Client: What is the starting design, and how does it sit? The target is a type II toxin-antitoxin system RelE/ParE family toxin from Lacticaseibacillus: MEIRFSSRKLARQLLDQSMRVRAFGWVRARRLAMRLDELTAAETLHEISRYPPVRLHILIGDRAGLCAVDVTANWRLVFAGANDYGVRTTDDAVTTKVLLIAVEDYH

The binder is a nanobody, numbered sequentially along its chain: QVQLQESGGGLVQSGGSLRLSCAASRNISRPNIMGWYRQAPGNQRELVASILSDGITNYVDSVKGRFTISRDIAENTVYLQMNSLNPEDTAVYYCKGLKGHSTTLKGYWGKGTQVTVSS

Structure prediction before any mutation:
Amino acid sequence: MEIRFSSRKLARQLLDQSMRVRAFGWVRARRLAMRLDELTAAETLHEISRYPPVRLHILIGDRAGLCAVDVTANWRLVFAGANDYGVRTTDDAVTTKVLLIAVEDYH
Amino acid sequence: QVQLQESGGGLVQSGGSLRLSCAASRNISRPNIMGWYRQAPGNQRELVASILSDGITNYVDSVKGRFTISRDIAENTVYLQMNSLNPEDTAVYYCKGLKGHSTTLKGYWGKGTQVTVSS
């Protein structure tokens, strides 16, 4: 899928190994690299696993309409999906664009 | 213009080996992600293997243990060593590079190289 980042800081943290490790530590940095690779390789969000260790899911409440994948047991990568026209969607079969928003601690 | 140049494809007998190479142009200074994709006639293009700049690799299950992706950062080149080839590996193999630019991750495709595995 086509990948964009919500900020230049997030882009540097996710794309540069030394900045990734500095920001998140070795274990999380390795898992984030795997998640980024999986997202870039997939044609649509439908190809992303809903099972552990990835566990693609839709967020609720104040974050309704956003998606996440697990990084570690307590950490996730949060993003928004869009179709080929750049229109926000939660339909994973037509989601071809991803805006990466945050890496966050989750309980 | 950014260009990826694949080489090393050809005809090989079942059980044989090939090594694919992909050189990125000097105008792409060290893509963040490089990978190999393949497309057989009538099928969608599928990921075969990918490698990040830090050496983290990913493989599709059907090639695990048979294929090895590697990267020469100094030569700005990615390789795919393909061992124990079978007729189901017959496809056009495409190199893909991904380079970050501000808040965008741009993708670049090679022209493809044919791999044909005869029984």

Consultant: All structures and outcomes here come from a prediction model, so real binding may differ. The binder's CDR3 runs along a target strand, with T103 and L105 pairing backbones with the target's F5 and I3. CDR1 rests on the target's helical L15 and L36, while CDR2 reaches its Q17, R20, R30, A33 and D37.

Client: Does S102V, in CDR3, disrupt the binder's association with the target?

Consultant: Yes, severe disruption is predicted. The serine hydrogen-bonds to the target's R8, and with valine no reliable pose emerges. A branched, nonpolar side chain may fit poorly here.

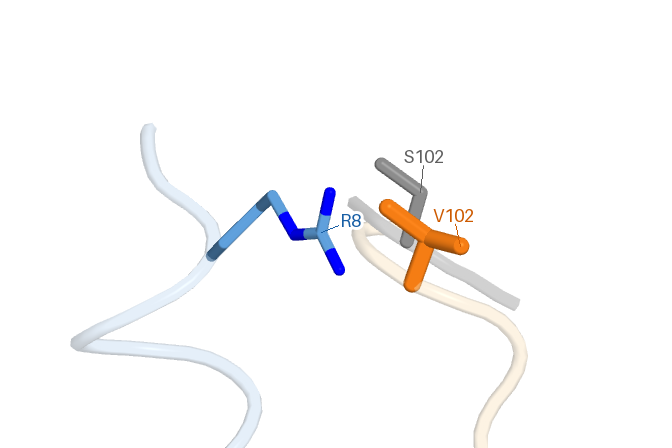
S102V beside the target's R8, with the old side chain gray, the new one orange and target residues blue. In every panel, a dashed line is a polar contact in that particular model; some don't hold up in repeat predictions, and the text doesn't count them.

Client: Would T104G, also in CDR3, hurt the binder's grip?

Consultant: Yes, it is expected to weaken it greatly. The threonine hydrogen-bonds to the target's R4, while the mutant's placement is uncertain. Glycine removes the hydroxyl and may loosen the stretch that pairs with the target strand.

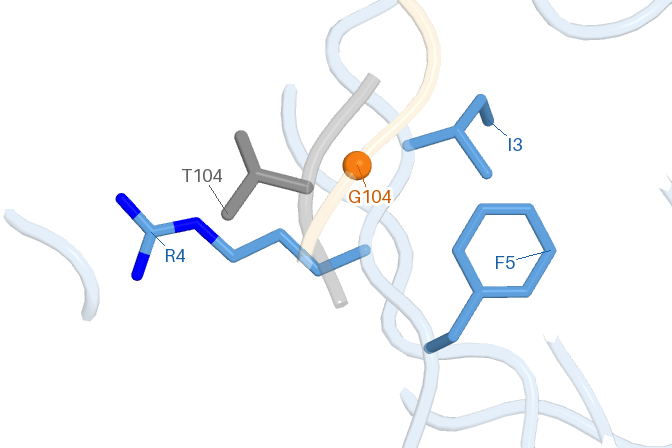
T104G with the target's I3, R4 and F5.

Client: Should D54S, in CDR2, be avoided?

Consultant: Yes, predicted binding drops sharply. The aspartate lies against the target's Q17 and forms a salt bridge with its R20. Serine gives no dependable pose, suggesting that negative charge matters beside this arginine-rich surface.

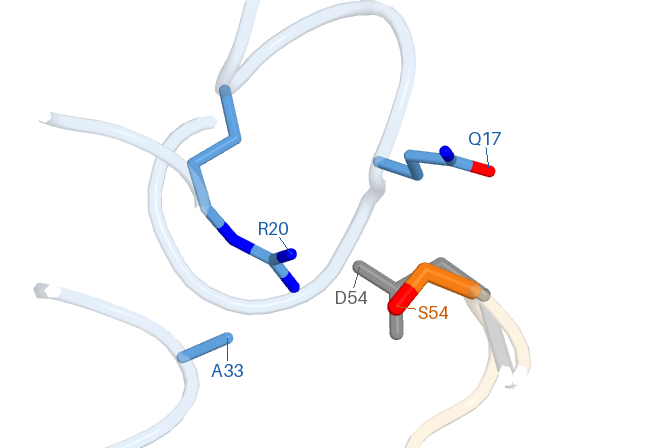
D54S laid onto the earlier pose, with the target's Q17, R20 and A33.

Client: What happens to binding if we go with K106R in CDR3?

Consultant: It improves in the model, making this mutant the running best. The lysine has no steady contact, and the arginine only grazes the target's T40, but the pose shifts. The target's D37 trades a hydrogen bond with the binder's S50 for one with framework Y37, plus a salt bridge with K96 in CDR3. The benefit probably comes from this reseating.

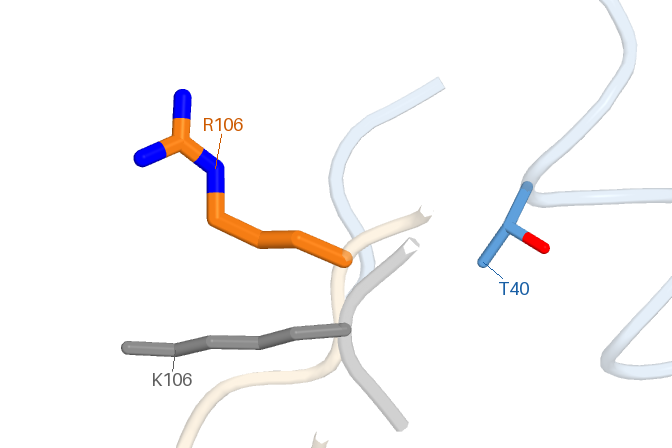
K106R near the target's T40, with the old binder laid onto the new pose.

Client: Is S102G worth pursuing for binding?

Consultant: No, it is predicted to bind worse. In this pose the serine only brushes the target's A11 and L15, and glycine brushes R8 and A11. Elsewhere, the binder's K96 loses packing on the target's A41, and L105 on its L36. Taken with the valine result, this suggests that serine suits the loop's shape.

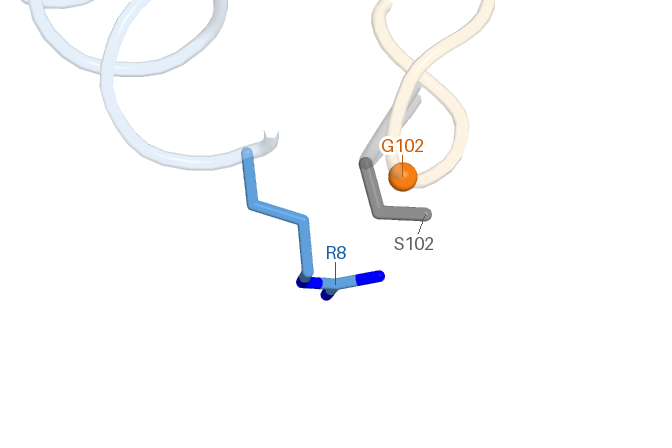
S102G with the target's R8.

Client: Does I56Y, in CDR2, help or hurt?

Consultant: It helps greatly in the prediction and becomes the running best. Both side chains rest on the target's R30, and the binder's L52 now joins in. A flat aromatic ring can cover an arginine more broadly than isoleucine does, which may explain the gain.

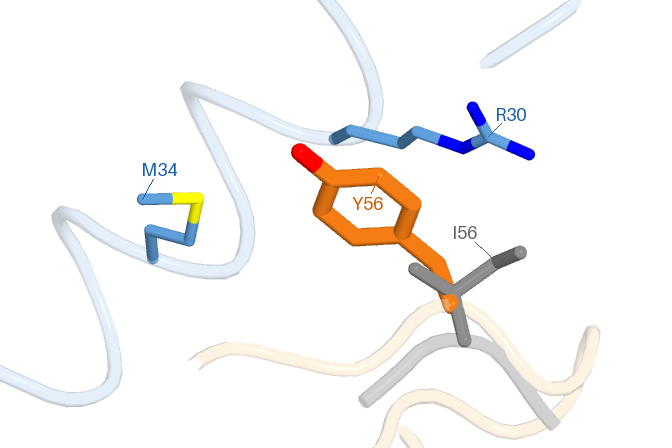
I56Y with the target's R30 and M34.

Client: Does L52G, in CDR2, disrupt association?

Consultant: Yes, the modelled association suffers badly. Leucine sits against the target's R30 and A33, whereas glycine makes no lasting contact. The pose moves, the binder's Y37 loses its hydrogen bond to the target's D37, and the binder's D54 approaches the like-charged target D16. Leucine's bulk seems to keep CDR2 seated.

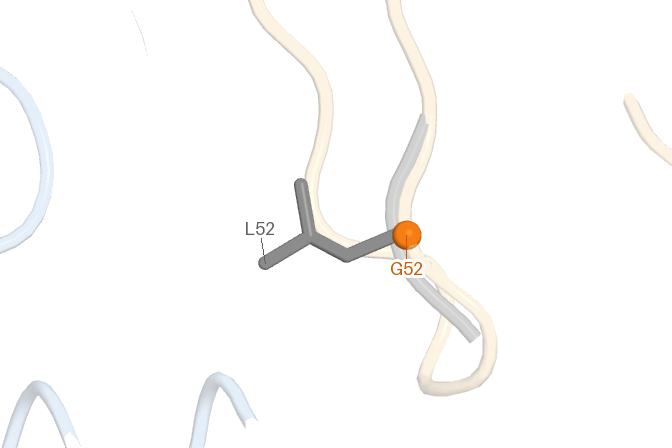
L52G with the old binder laid onto the new pose and no target residue close enough to draw.

Client: Would G107Q, in CDR3, hurt the grip?

Consultant: Yes, a much weaker grip is expected. Glycine just skims the target's T40, while glutamine presses on it and hydrogen-bonds to the target's M1 backbone. However, the binder shifts, its I33 and Y37 losing their contacts with the target's D37. Making room for a side chain probably costs more than the new bond returns.

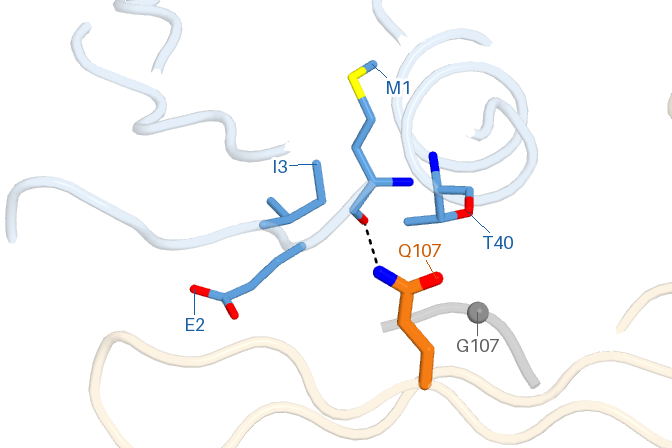
G107Q with the target's M1, E2, I3 and T40.

Client: Should K96F be avoided?

Consultant: Yes, computed binding falls steeply. The lysine forms a salt bridge with the target's D37, hydrogen-bonds to that residue's backbone and to T40, and lies against T40 and A41. Phenylalanine can supply neither the charge nor the hydrogen bonds, and the model finds no convincing arrangement.

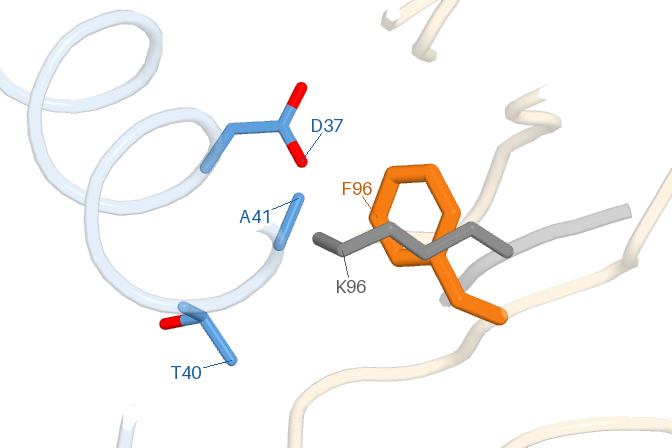
K96F with the target's D37, T40 and A41.

Client: What happens if we go with L105Q?

Consultant: Predicted binding gets much weaker. Besides pairing backbones with the target's I3, the leucine nestles among I3, F5, L15, L36 and T40. The glutamine mutant cannot be placed with confidence, plausibly because a polar amide is costly to bury in this largely hydrophobic patch.

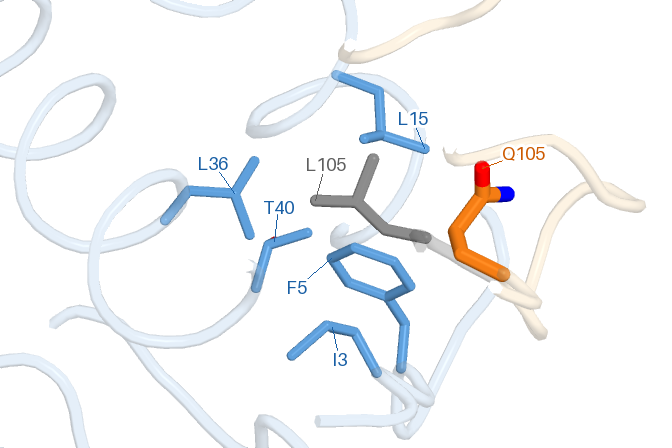
L105Q with the target's I3, F5, L15, L36 and T40.

Client: Is the combination of P31Y in CDR1, Y56D and T103Q worth pursuing?

Consultant: No, it is expected to bind worse. Tyrosine at 31 gives up proline's contact with the target's L15. Aspartate at 56 swaps ring packing on the target's R30 for a salt bridge, while the binder's D54 loses its own bridge to that arginine. Glutamine at 103 keeps the pairing with the target's F5 and adds a hydrogen bond to its backbone. The blame cannot be assigned to any one replacement.

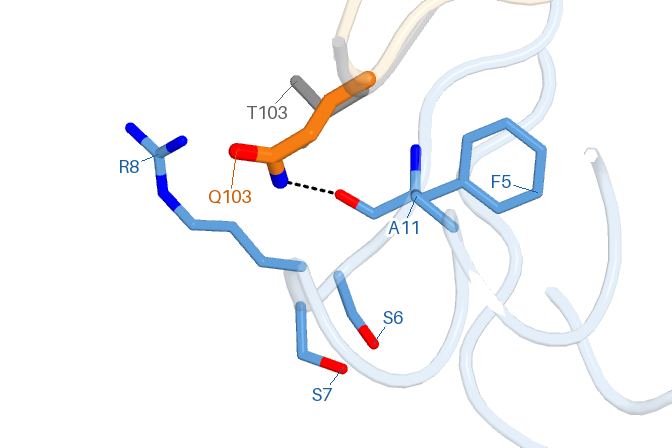
T103Q with the target's F5, S6, S7, R8 and A11.

Client: Does S53T, in CDR2, help or hurt?

Consultant: Neither, as predicted binding is about the same, and the running best keeps serine. Its hydrogen bond to the target's Q17 fades to a light touch with threonine, so that bond appears to contribute little.

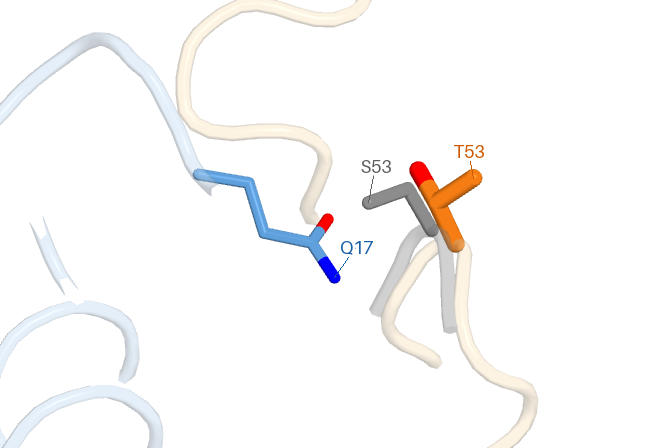
S53T with the target's Q17.

Client: Does Y56E disrupt association?

Consultant: Yes, association weakens in the model. Like tyrosine, glutamate lies against the target's R30, and it adds a salt bridge, but the binder's D54 loses its bridge to R30. As with aspartate here, a second acid seems to displace the first while sacrificing the ring.

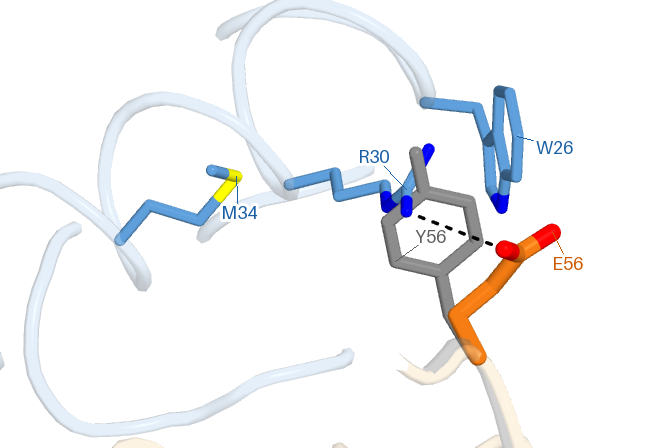
Y56E with the target's W26, R30 and M34.

Client: Would S53G hurt the grip?

Consultant: No, it is predicted to improve it, and this is the new running best. The hydrogen bond to the target's Q17 again dwindles to a touch, and the binder's T104 gains packing on the target's R4. The contacts don't really explain the gain, though glycine may let CDR2 turn more comfortably than serine or threonine does.

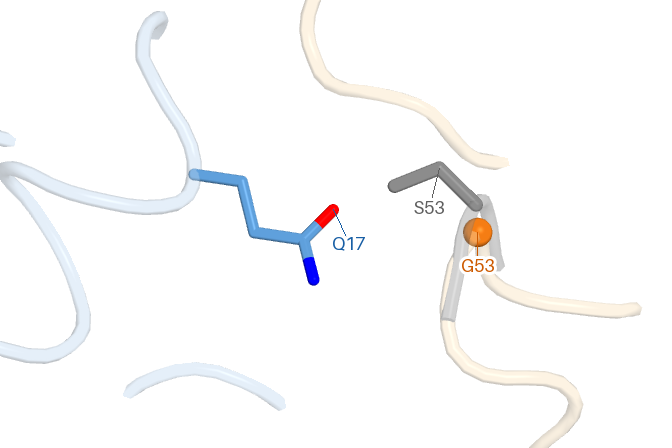
S53G with the target's Q17.

Client: Should R106W be avoided?

Consultant: Yes, expected binding drops a long way. By this stage the arginine rests on the target's E2 and forms a salt bridge with it. Tryptophan finds no stable partner, and the bond between the binder's Y37 and the target's D37 also goes. Since lysine fares worse too, arginine's shape and reach probably matter alongside its charge.

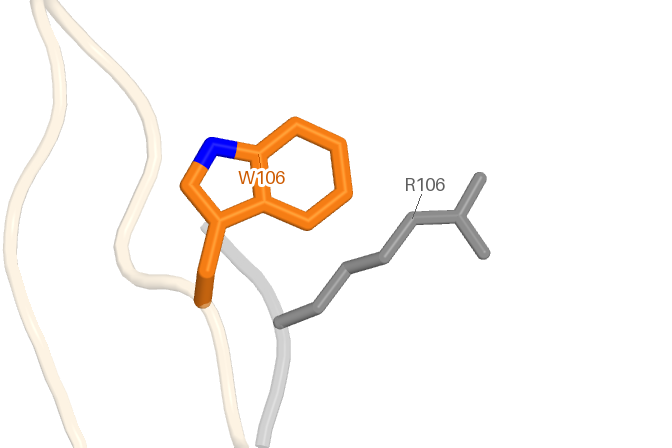
R106W with the old binder laid onto the new pose and no target residue close enough to draw.

Client: What happens if we go with P31G and N32I in CDR1, plus H101D in CDR3?

Consultant: Modelled binding improves, and all three enter the running best. Glycine at 31 exchanges proline's packing on the target's L15 for a backbone hydrogen bond to its R20. At 32, asparagine barely reaches the target's Q17, whereas isoleucine settles on L15 and A33, a natural nonpolar match. Aspartate at 101 grazes the target's F5 and L15, where histidine has no steady contact. The binder's T103 loses its backbone pairing with the target's F5, yet the set comes out ahead, with no replacement separately credited.

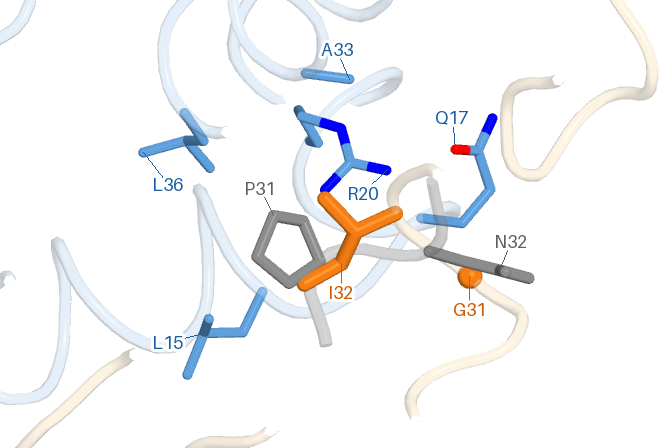
P31G and N32I with the target's L15, Q17, R20, A33 and L36, the old binder laid onto the new pose.

Client: Is G53D with Y56W and the CDR3 replacement L98G worth pursuing?

Consultant: No, the prediction is weaker binding. Aspartate at 53 moves from glycine's light touch to packing on the target's Q17 and a salt bridge with its R20. Tryptophan, like tyrosine, lies on the target's R30. Glycine at 98 abandons leucine's contact with the target's T40, and the binder's K96 loses its bond to the target's D37 backbone. Those losses may outweigh the new bridge, but the individual effects are unresolved.

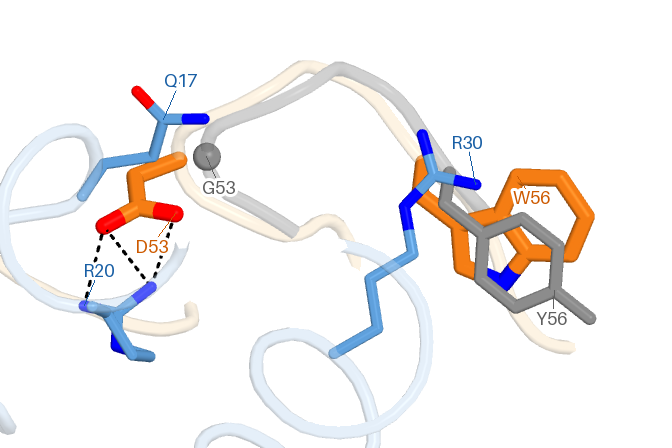
Y56W and G53D with the target's Q17, R20 and R30.

Client: Does K96S help or hurt?

Consultant: It hurts, according to the model. Lysine's network with the target's D37, T40 and A41 shrinks to a faint contact with D37. With both a small polar residue and a large aromatic one faring worse, the site appears to need a long, positively charged side chain.

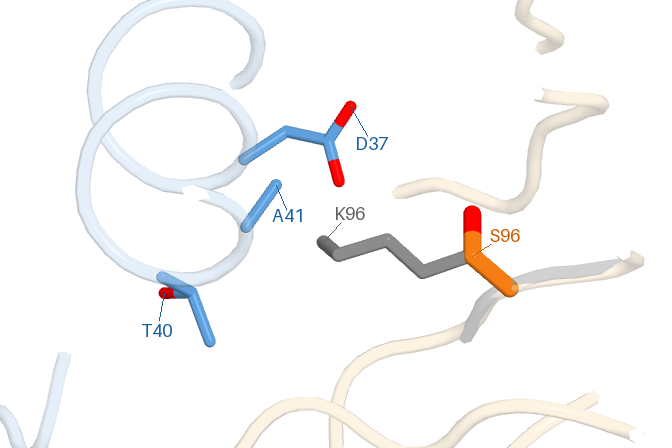
K96S with the target's D37, T40 and A41.

Client: Does I32W disrupt association?

Consultant: Yes, weaker association is predicted. Isoleucine contacts the target's L15 and A33, while tryptophan keeps A33 but leaves L15 for R20 and L36. The binder's G31 loses its backbone bond to the target's R20, so the large ring may crowd this part of CDR1.

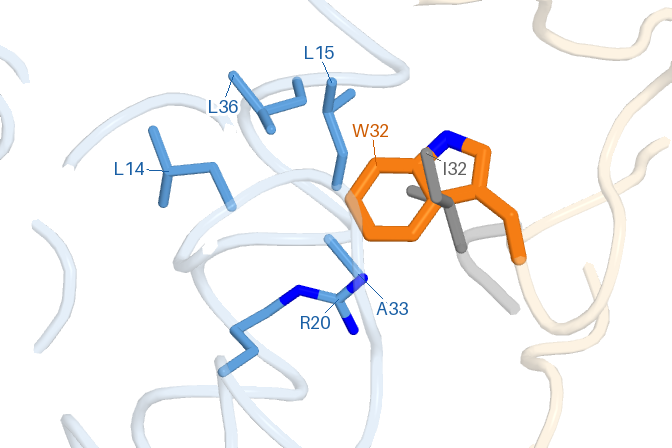
I32W with the target's L14, L15, R20, A33 and L36.

Client: Which design is best overall?

Consultant: The one carrying P31G, N32I, S53G, I56Y, H101D and K106R. It is predicted to bind far better than the start, with a confidently modelled interface: QVQLQESGGGLVQSGGSLRLSCAASRNISRGIIMGWYRQAPGNQRELVASILGDGYTNYVDSVKGRFTISRDIAENTVYLQMNSLNPEDTAVYYCKGLKGDSTTLRGYWGKGTQVTVSS

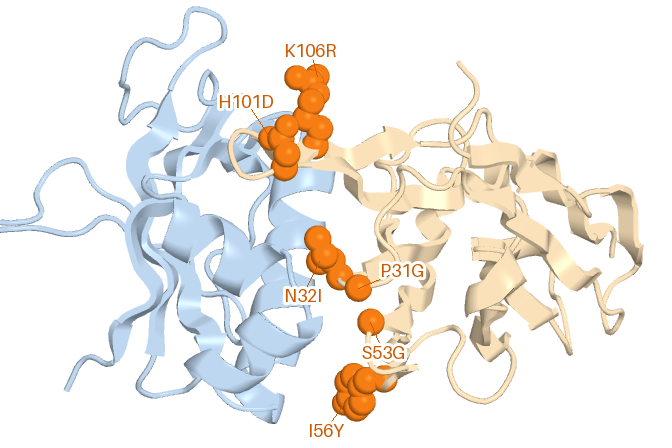
The final complex, with the target pale blue, the binder pale orange and side chains that differ from the start as orange spheres.

Client: What does this target want from a binder?

Consultant: In CDR3, the predictions favor leucine at 105 for the hydrophobic patch around the target's I3, F5, L15 and L36. They favor lysine at 96 for the target's D37 and T40, with the binder's Y37 alongside, and arginine at 106 for the target's E2. Serine at 102, threonine at 104 and glycine at 107 are best kept.

Around the target's R30, they favor leucine at 52, aspartate at 54 and tyrosine at 56, with glycine at 53. In CDR1, a medium-sized hydrophobic residue at 32 suits the target's L15 and A33, though isoleucine's gain comes only in company with G31 and D101.

They disfavor a polar side chain at 105, an acid at 56, loss of charge at 54, 96 or 106, glycine at 52 or 104, and extra bulk at 32 or 107. A new hydrogen bond or salt bridge is not expected to help when it displaces the contacts that already seat the binder.